# Designing a minibinder against an Acetobacter flavin reductase

An exposed stretch of β-sheet sets a binder two chemical tasks: its backbone amides and carbonyls need hydrogen-bond partners, and its nonpolar side chains need covering with a matching shape. The site here, on a flavin reductase family protein from Acetobacter tropicalis, consists largely of such strands, bordered by loops that carry charged residues. All structures and outcomes below are computed predictions, and none has been checked by experiment.

Target sequence: MTTLTSDAFRHAMSHFATGVAVVTARGEDGEQGATISALSSVSLDPLMLLICLNRKSSTCRAIEQSGRFGVSILRQSQGAVALHFAGPAKDKQFDDYCVRQEDGLFFVCDALVQIGVEVV

Starting binder, 92 residues: GLPTSVSQNPADEDEAVVTLEFDDGLVIEIVFDRDGNRIRIRLLINGDLVETLDIEIVDGEPTVRRTVDEAALAKYEDSPNVQAMILVRVRN

This is the structural model for those sequences.
């Protein structure tokens, strides 16, 4: 069992204040992912985040369908990955950009932080 | 997109406010009480309050009340950039 500590969470959130994150979710139409508009800490106990993304996106729909998904906080060197997941849904590729776990979650490869989350 | 500014202000001794502003008129305001057990999150578009999340944490368990101003939201229904607020929890 892996638990993100309060210090590790605080450190990850400090990088988002100057950086970018990608959310990845598996819905009825397969893998979806998007560079997100906002990520903010809401609570340290329990660990909670606020995520904002385009209401009409296929990624938002996949999140609604699955109730659980991955959050990848990107390294400063991963600008090209951020642009990739900010582009049109039809152009997105997952095999080259993501690592998949047995539980169905998947994350951006080599991201600074990879966090499994569930919708409250 | 990324916020164009982030600010934190104490609203009073018992509250902290984080404001995220974006260049497309989107503003997210997060107000925390002193203990962090009550959180209010507001989404505004061009000054219109569209959505509020009221979060209460009791014994580590969050309860969320979502309020949507449907008339305000309707003004932006055709915008390609209307945002959804998604509250998530990290679990082991």
């Amino acid at each position: 069992m892996t638990t993100l500590t309060s210090d590790a969470f605080r450190h990850a959130m400090s990088h988002f204040a100057t950086g970018v994150a990608v959310v990845t979710a598996r819905g009825e139409d397969g893998e979806q992912g998007a560079t997100i508009s906002a990520l903010s800490s809401v609570s340290l106990d329990p660990l909670m985040l606020l995520i904002c993304l385009n209401r009409k996106s296929s990624t938002c729909r996949a999140i609604e369908q699955s109730g659980r998904f991955g959050v990848s906080i990107l390294r400063q060197s991963q600008g090209a990955v951020a642009l990739h997941f900010a582009g049109p849904a039809k152009d997105k590729q997952f095999d080259d950009y993501c690592v998949r776990q047995e539980d169905g979650l998947f994350f951006v490869c080599d991201a600074l932080v990879q966090i499994g989350v569930e919708v409250v | 997109g990324l916020p164009t500014s982030v600010s934190q202000n104490p609203a009073d001794e018992d509250e902290a406010v984080v404001t995220l502003e974006f260049d497309d008129g989107l503003v997210i305001e997060i107000v925390f009480d002193r203990d962090g057990n009550r959180i209010r999150i507001r989404l505004l578009i061009n000054g219109d309050l569209v959505e509020t999340l009221d979060i209460e944490i009791v014994d580590g368990e969050p309860t969320v009340r979502r309020t949507v101003d449907e008339a305000a939201l309707a003004k932006y229904e055709d915008s390609p950039n209307v945002q959804a607020m998604i509250l998530v929890r990290v679990r082991n």

The binder's last strand, from Gln83 to Val90, pairs with the target's backbone from Leu47 to Leu53 and, on its other edge, with target Glu118 and Val120. Each trial mutates the template, meaning the best design so far. Mutated residues always belong to the binder.

## 1. Position 2

Aspartate in place of Leu2 is predicted to leave binding about the same. This loop leucine only grazes target Gly19 and Ser37, whereas the aspartate rests against Ser37 and hydrogen-bonds to it. The new bond may merely replace one to water. The starting design remains the template.

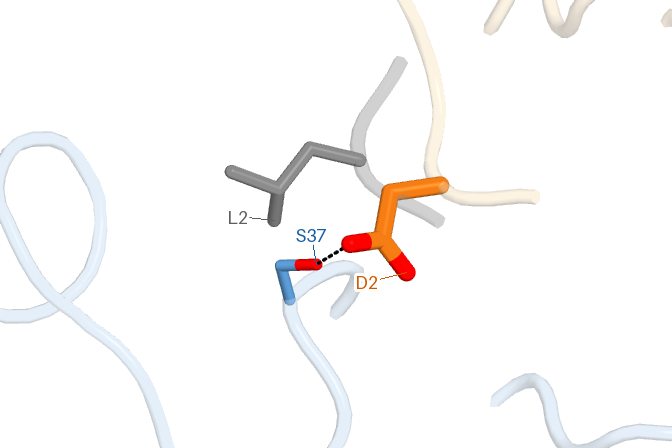
Aspartate in place of Leu2 near target Ser37, with the old binder overlaid on the new pose, the old side chain gray, the new one orange and target residues blue. Each close-up shows one of several predicted models, with close polar atoms joined by dashes; a bond that most other predictions lack is treated as absent in the text.

## 2. Position 30

With tyrosine in place of Ile30, predicted binding hardly changes. In the third strand, isoleucine lightly touches target Ser40 and Leu50; tyrosine hydrogen-bonds to the serine and packs on the leucine. Other binder residues both gain and lose packing on target Val42 and Met48, so the changes may cancel. The mutation is not kept.

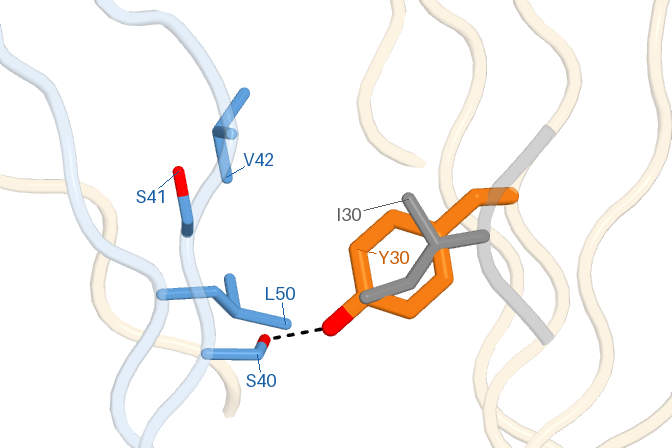
Tyrosine in place of Ile30, with target Ser40, Ser41, Val42 and Leu50.

## 3. Positions 81 and 87

Tyrosine in place of Asn81, together with histidine in place of Leu87, is predicted to impair binding severely. Loop position 81 makes little contact either way. Leu87, however, packs on target Val42, Met48 and Val120 and shares a backbone hydrogen bond with Val120. Histidine holds none of these firmly, the pose shifts, and binder Val82 and Gln83 lose hydrogen bonds too. A polar ring in a greasy patch is the likelier cause, though it is not tested alone. The template stands.

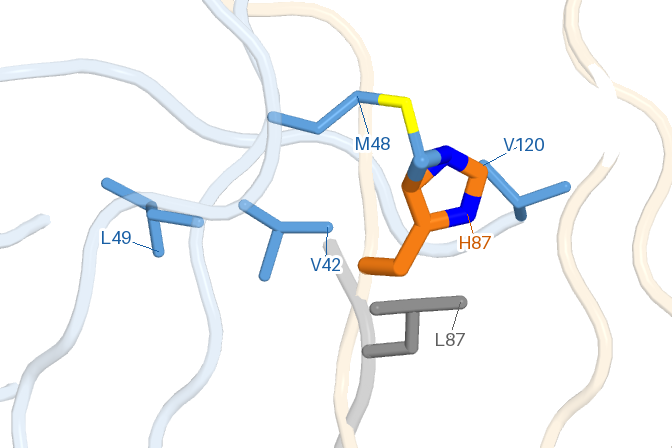
Histidine in place of Leu87, with target Val42, Met48, Leu49 and Val120.

## 4. Positions 4 and 20

Valine in place of Thr4 and isoleucine in place of Leu20 are together predicted to improve binding. The contacts do not explain this: position 4 has no steady target contact before or after, and position 20 gives up a faint touch on target Ser40. Both lie in strands, which nonpolar β-branched residues suit, so the pair may steady the binder's fold. Both enter the template.

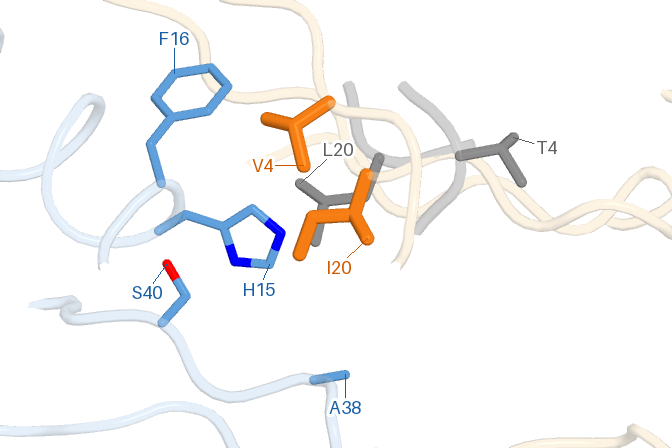
Valine in place of Thr4 and isoleucine in place of Leu20, with target His15, Phe16, Ala38 and Ser40.

## 5. Positions 84 and 91

Leucine in place of Ala84 with phenylalanine in place of Arg91 is predicted to impair binding. Leucine keeps alanine's backbone bond to target Leu53 and packing on Arg55, and also reaches Cys60, while neighboring binder Gln83 loses its packing on Leu53. Near the binder's C terminus, phenylalanine spreads over target Arg68, Leu105 and Gly116 to Glu118, but cannot form arginine's salt bridge with Glu118. Either mutation could be responsible, and neither is kept.

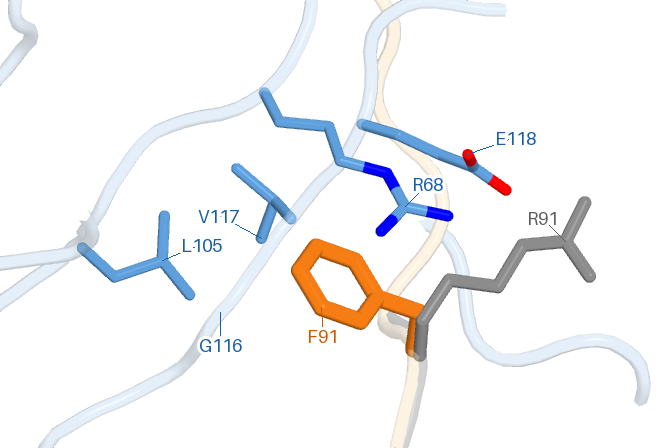
Phenylalanine in place of Arg91, with target Arg68, Leu105, Gly116, Val117 and Glu118.

## 6. Positions 80 and 88

A variant carrying alanine in place of Pro80 and isoleucine in place of Val88 is predicted to impair binding. The loop's backbone bond from position 80 to target Asn54 survives. Val88 sits in a pocket lined by target Leu49, Ile51, Phe69 and Val117 to Val119; isoleucine, although larger, no longer packs on Ile51 or Val119. Binder Ile86 also leaves Phe69. The extra carbon may crowd the pocket, though the loop mutation could contribute. The template is unchanged.

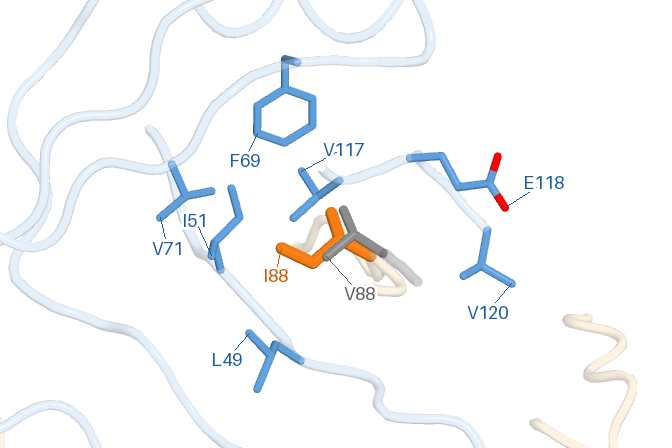
Isoleucine in place of Val88, with target Leu49, Ile51, Phe69, Val117 and Glu118.

## 7. Positions 87 and 88

Glutamine in place of Leu87 plus tryptophan in place of Val88 is predicted to impair binding drastically. No reliable bound arrangement emerges, so the new contacts are unknown. Glutamine brings a polar amide to the patch around target Met48, and tryptophan is probably too large for the pocket at target Phe69. Either could disrupt the strand pairing, and both are discarded.

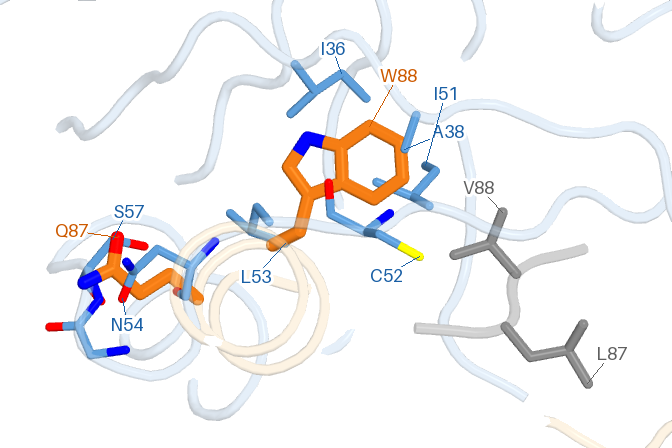
Glutamine in place of Leu87 and tryptophan in place of Val88, overlaid on the template's pose, with target Ile36, Ala38, Ile51 to Asn54, Lys56 and Ser57.

## 8. Positions 64 and 84

Combining leucine in place of Val64 with proline in place of Ala84 is predicted to impair binding greatly. Position 64 goes from packing on target Val120 to just brushing it. Proline still lies against target Arg55, but it has no amide hydrogen, and the backbone bond to Leu53 disappears. Binder Pro80 and Gln83 lose hydrogen bonds as well. This end of the strand appears to fray, which points to proline without isolating it. Neither mutation is retained.

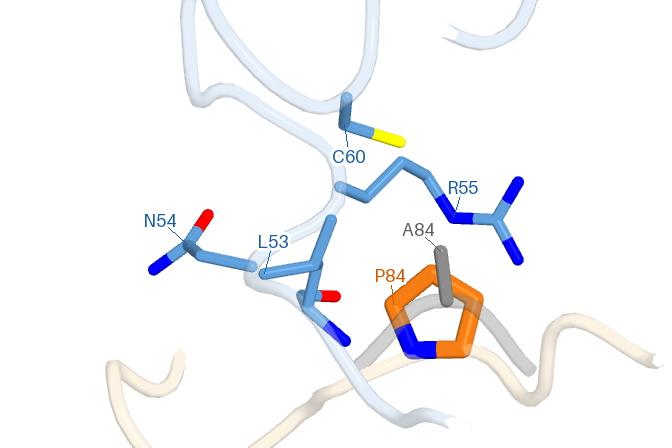
Proline in place of Ala84, with target Leu53, Asn54, Arg55 and Cys60.

## 9. Positions 88 and 89

Alanine in place of Val88 and isoleucine in place of Arg89 leave predicted binding roughly level. Both backbone pairings persist. Alanine packs only on target Phe69 and Val117, while isoleucine extends arginine's contact with Pro46 to Met48, Glu118 and Val120. The gain may offset the loss, or the pocket may tolerate underfilling better than crowding. Since alanine also loses Ile51 and Val119, those contacts alone seem insufficient to explain trial 6. The template stays.

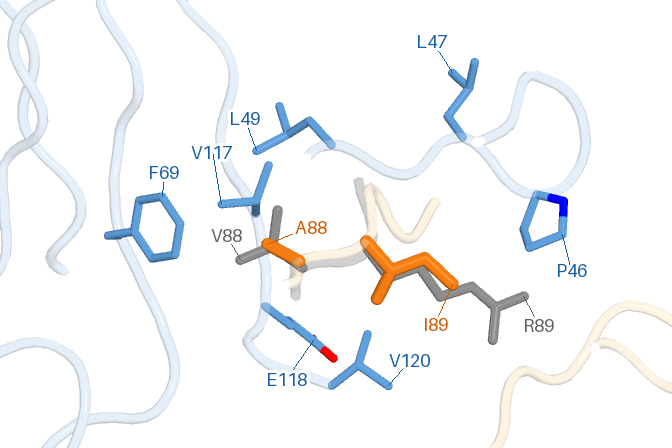
Alanine in place of Val88 and isoleucine in place of Arg89, with target Pro46, Leu49, Phe69, Val117, Glu118 and Val120.

## 10. Position 57

Methionine in place of Ile57 is predicted to impair binding. Both side chains pack on target Pro46, but with methionine, binder Pro62 loses its own contact there, although Ile41 gains one with target Val42. A stiff, branched residue may support this part of the binder's sheet better than a flexible one. Ile57 stays.

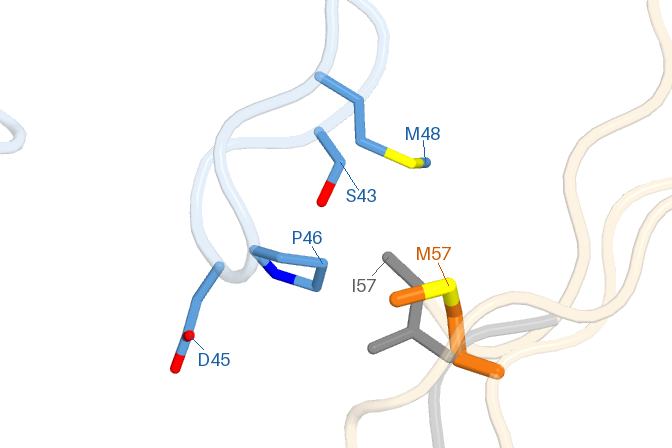
Methionine in place of Ile57, with target Ser43, Asp45, Pro46 and Met48.

## 11. Position 60

Predicted binding is essentially unaffected by asparagine in place of Gly60. Glycine scarcely reaches target Pro46 from this loop, whereas asparagine packs on it. Farther away, binder Arg91 gains packing on target Gly116 and Val117 but approaches the like charge of Arg68. These changes bring no net benefit, and glycine remains.

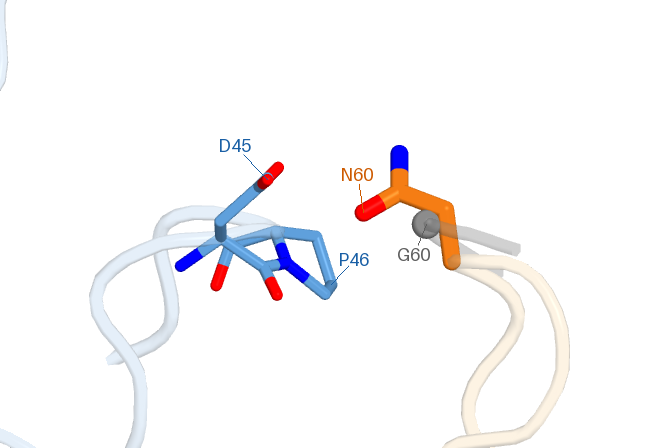
Asparagine in place of Gly60, with target Asp45 and Pro46.

## 12. Positions 39 and 84

Methionine in place of Ile39, paired with tyrosine in place of Ala84, is predicted to impair binding. Methionine packs on target Val42 as isoleucine does. Tyrosine keeps the backbone bond to target Leu53 and adds packing on Cys60, but binder Gln83 again loses its packing on Leu53, as in trial 5. Bulk at position 84 may displace its neighbor, though methionine's share is unknown. The pair is dropped.

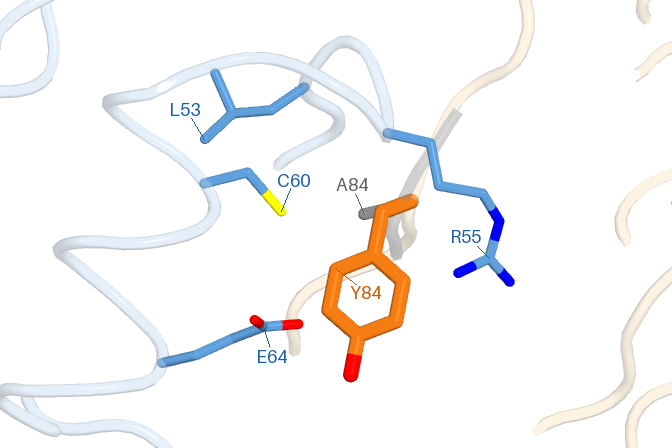
Tyrosine in place of Ala84, with target Leu53, Arg55, Cys60 and Glu64.

## 13. Position 9

Aspartate in place of Asn9 is predicted to improve binding. Neither residue makes steady contact with the target, so the effect of this new charge in the first strand is presumably indirect. Binder Leu2 now packs on target Thr35 and Ala86, binder Ile30 takes over from Ile28 on target Cys52, and binder Phe32 leaves target Val42. The contacts do not reveal why this happens. Asp9 joins Val4 and Ile20 in the template.

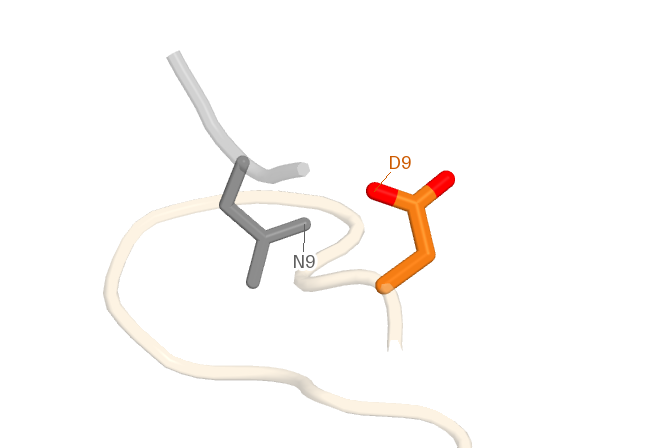
Aspartate in place of Asn9, with the old binder overlaid on the new pose and no target residue near enough to draw.

## 14. Position 80

Glutamate in place of Pro80 makes no appreciable difference to predicted binding. The hydrogen bond to target Asn54 comes from the backbone and persists, as it does with alanine. This suggests that the side chain matters little and that isoleucine is the likelier culprit in trial 6. The template keeps proline.

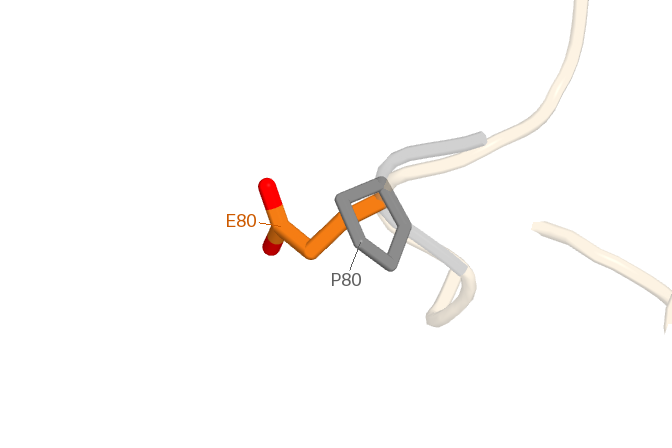
Glutamate in place of Pro80, with no target residue within drawing range.

## 15. Positions 3 and 20

Phenylalanine in place of both Pro3 and Ile20 is predicted to impair binding. In the current template, both residues pack on target Ser37. Phe3 finds no steady contact, Phe20 lies on target Ala38 and Cys52 instead, and binder Leu2 loses target Thr35 and Ala86. One or both rings may unseat the N-terminal loop. Neither is carried forward.

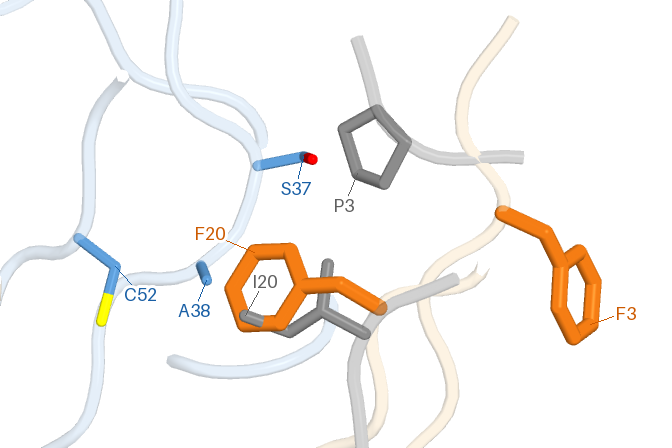
Phenylalanine in place of Pro3 and of Ile20, with target Ser37, Ala38 and Cys52.

## 16. Positions 84 and 87

Lysine in place of Ala84 alongside serine in place of Leu87 is predicted to impair binding sharply. Lysine keeps alanine's contacts, reaches target Cys60 and forms a salt bridge with Glu64. Serine hydrogen-bonds to the backbone of target Val120 but gives up leucine's packing on Val42, Met48 and Val120, and the pose moves. The new polar bonds apparently cannot make up for the lost nonpolar cover, although lysine's bulk may also count. The template holds.

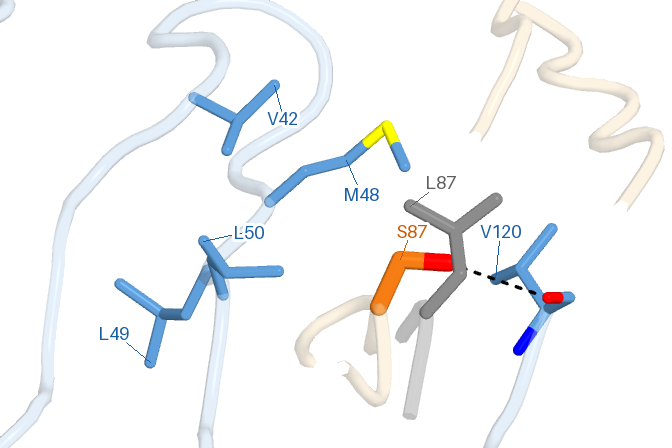
Serine in place of Leu87, with target Val42, Met48, Leu49, Leu50 and Val120.

## 17. Positions 41 and 53

Together, glutamate in place of Ile41 and arginine in place of Leu53 are predicted to impair binding heavily. In the template, Ile41 packs on target Val42 and Leu50, and binder Leu53 skims that same leucine. The variant has no dependable pose to inspect. Burying charges against this nonpolar surface would be costly, and they might also disturb the binder's fold. Both are set aside.

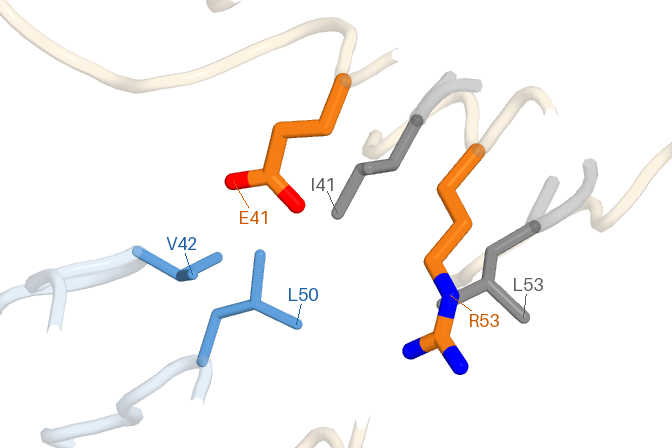
Glutamate in place of Ile41 and arginine in place of binder Leu53, with target Val42 and Leu50.

## 18. Position 91

Tyrosine in place of Arg91 is predicted to impair binding. It hydrogen-bonds to target Arg68, pairs through its backbone with Gly116 and packs broadly from Leu105 across to Glu118, but the salt bridge to Glu118 is gone. Phenylalanine makes a similar exchange in trial 5. With the mutation isolated here, the charge pair appears to be worth more than the ring's wider footprint. Arg91 is retained.

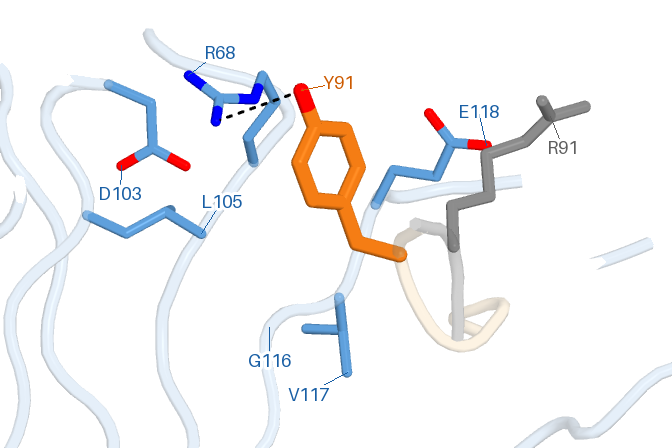
Tyrosine in place of Arg91, with target Arg68, Asp103, Leu105 and Gly116 to Glu118.

## The resulting design

The best design is the template from trial 13, with valine in place of Thr4, aspartate in place of Asn9 and isoleucine in place of Leu20. Its interface is modelled with confidence, and it is predicted to bind far better than the starting design.

Final binder: GLPVSVSQDPADEDEAVVTIEFDDGLVIEIVFDRDGNRIRIRLLINGDLVETLDIEIVDGEPTVRRTVDEAALAKYEDSPNVQAMILVRVRN

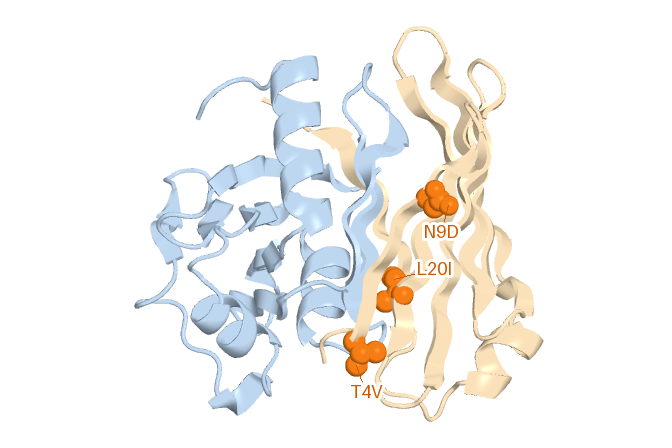
The final complex, with the target pale blue, the binder pale orange and side chains that differ from the start as orange spheres.

## What this target wants from a binder

The predictions favor an unbroken strand at binder positions 83 to 90, with its backbone free to pair with the target. Along it, they favor a small residue other than proline at 84, nonpolar residues at 85, 86 and 90, and leucine at 87 to cover target Val42, Met48 and Val120. Valine suits the pocket at 88, and alanine is tolerated there when position 89 is isoleucine. Polar residues at 87 and larger ones at 84 or 88 consistently accompany weaker predicted binding, though always alongside a second mutation.

Around that strand, the predictions favor arginine over an aromatic ring at 91, opposite target Glu118, and isoleucine over methionine at 57, against target Pro46. They disfavor charging binder positions 41 and 53 together, beside target Leu50, and placing rings at both 3 and 20. Loop positions 60 and 80 accept the polar replacements tried. Added contacts are no guarantee of progress: the predicted gains come from Val4 with Ile20 and from Asp9, which have little or no direct contact and may act by settling the binder's fold or pose.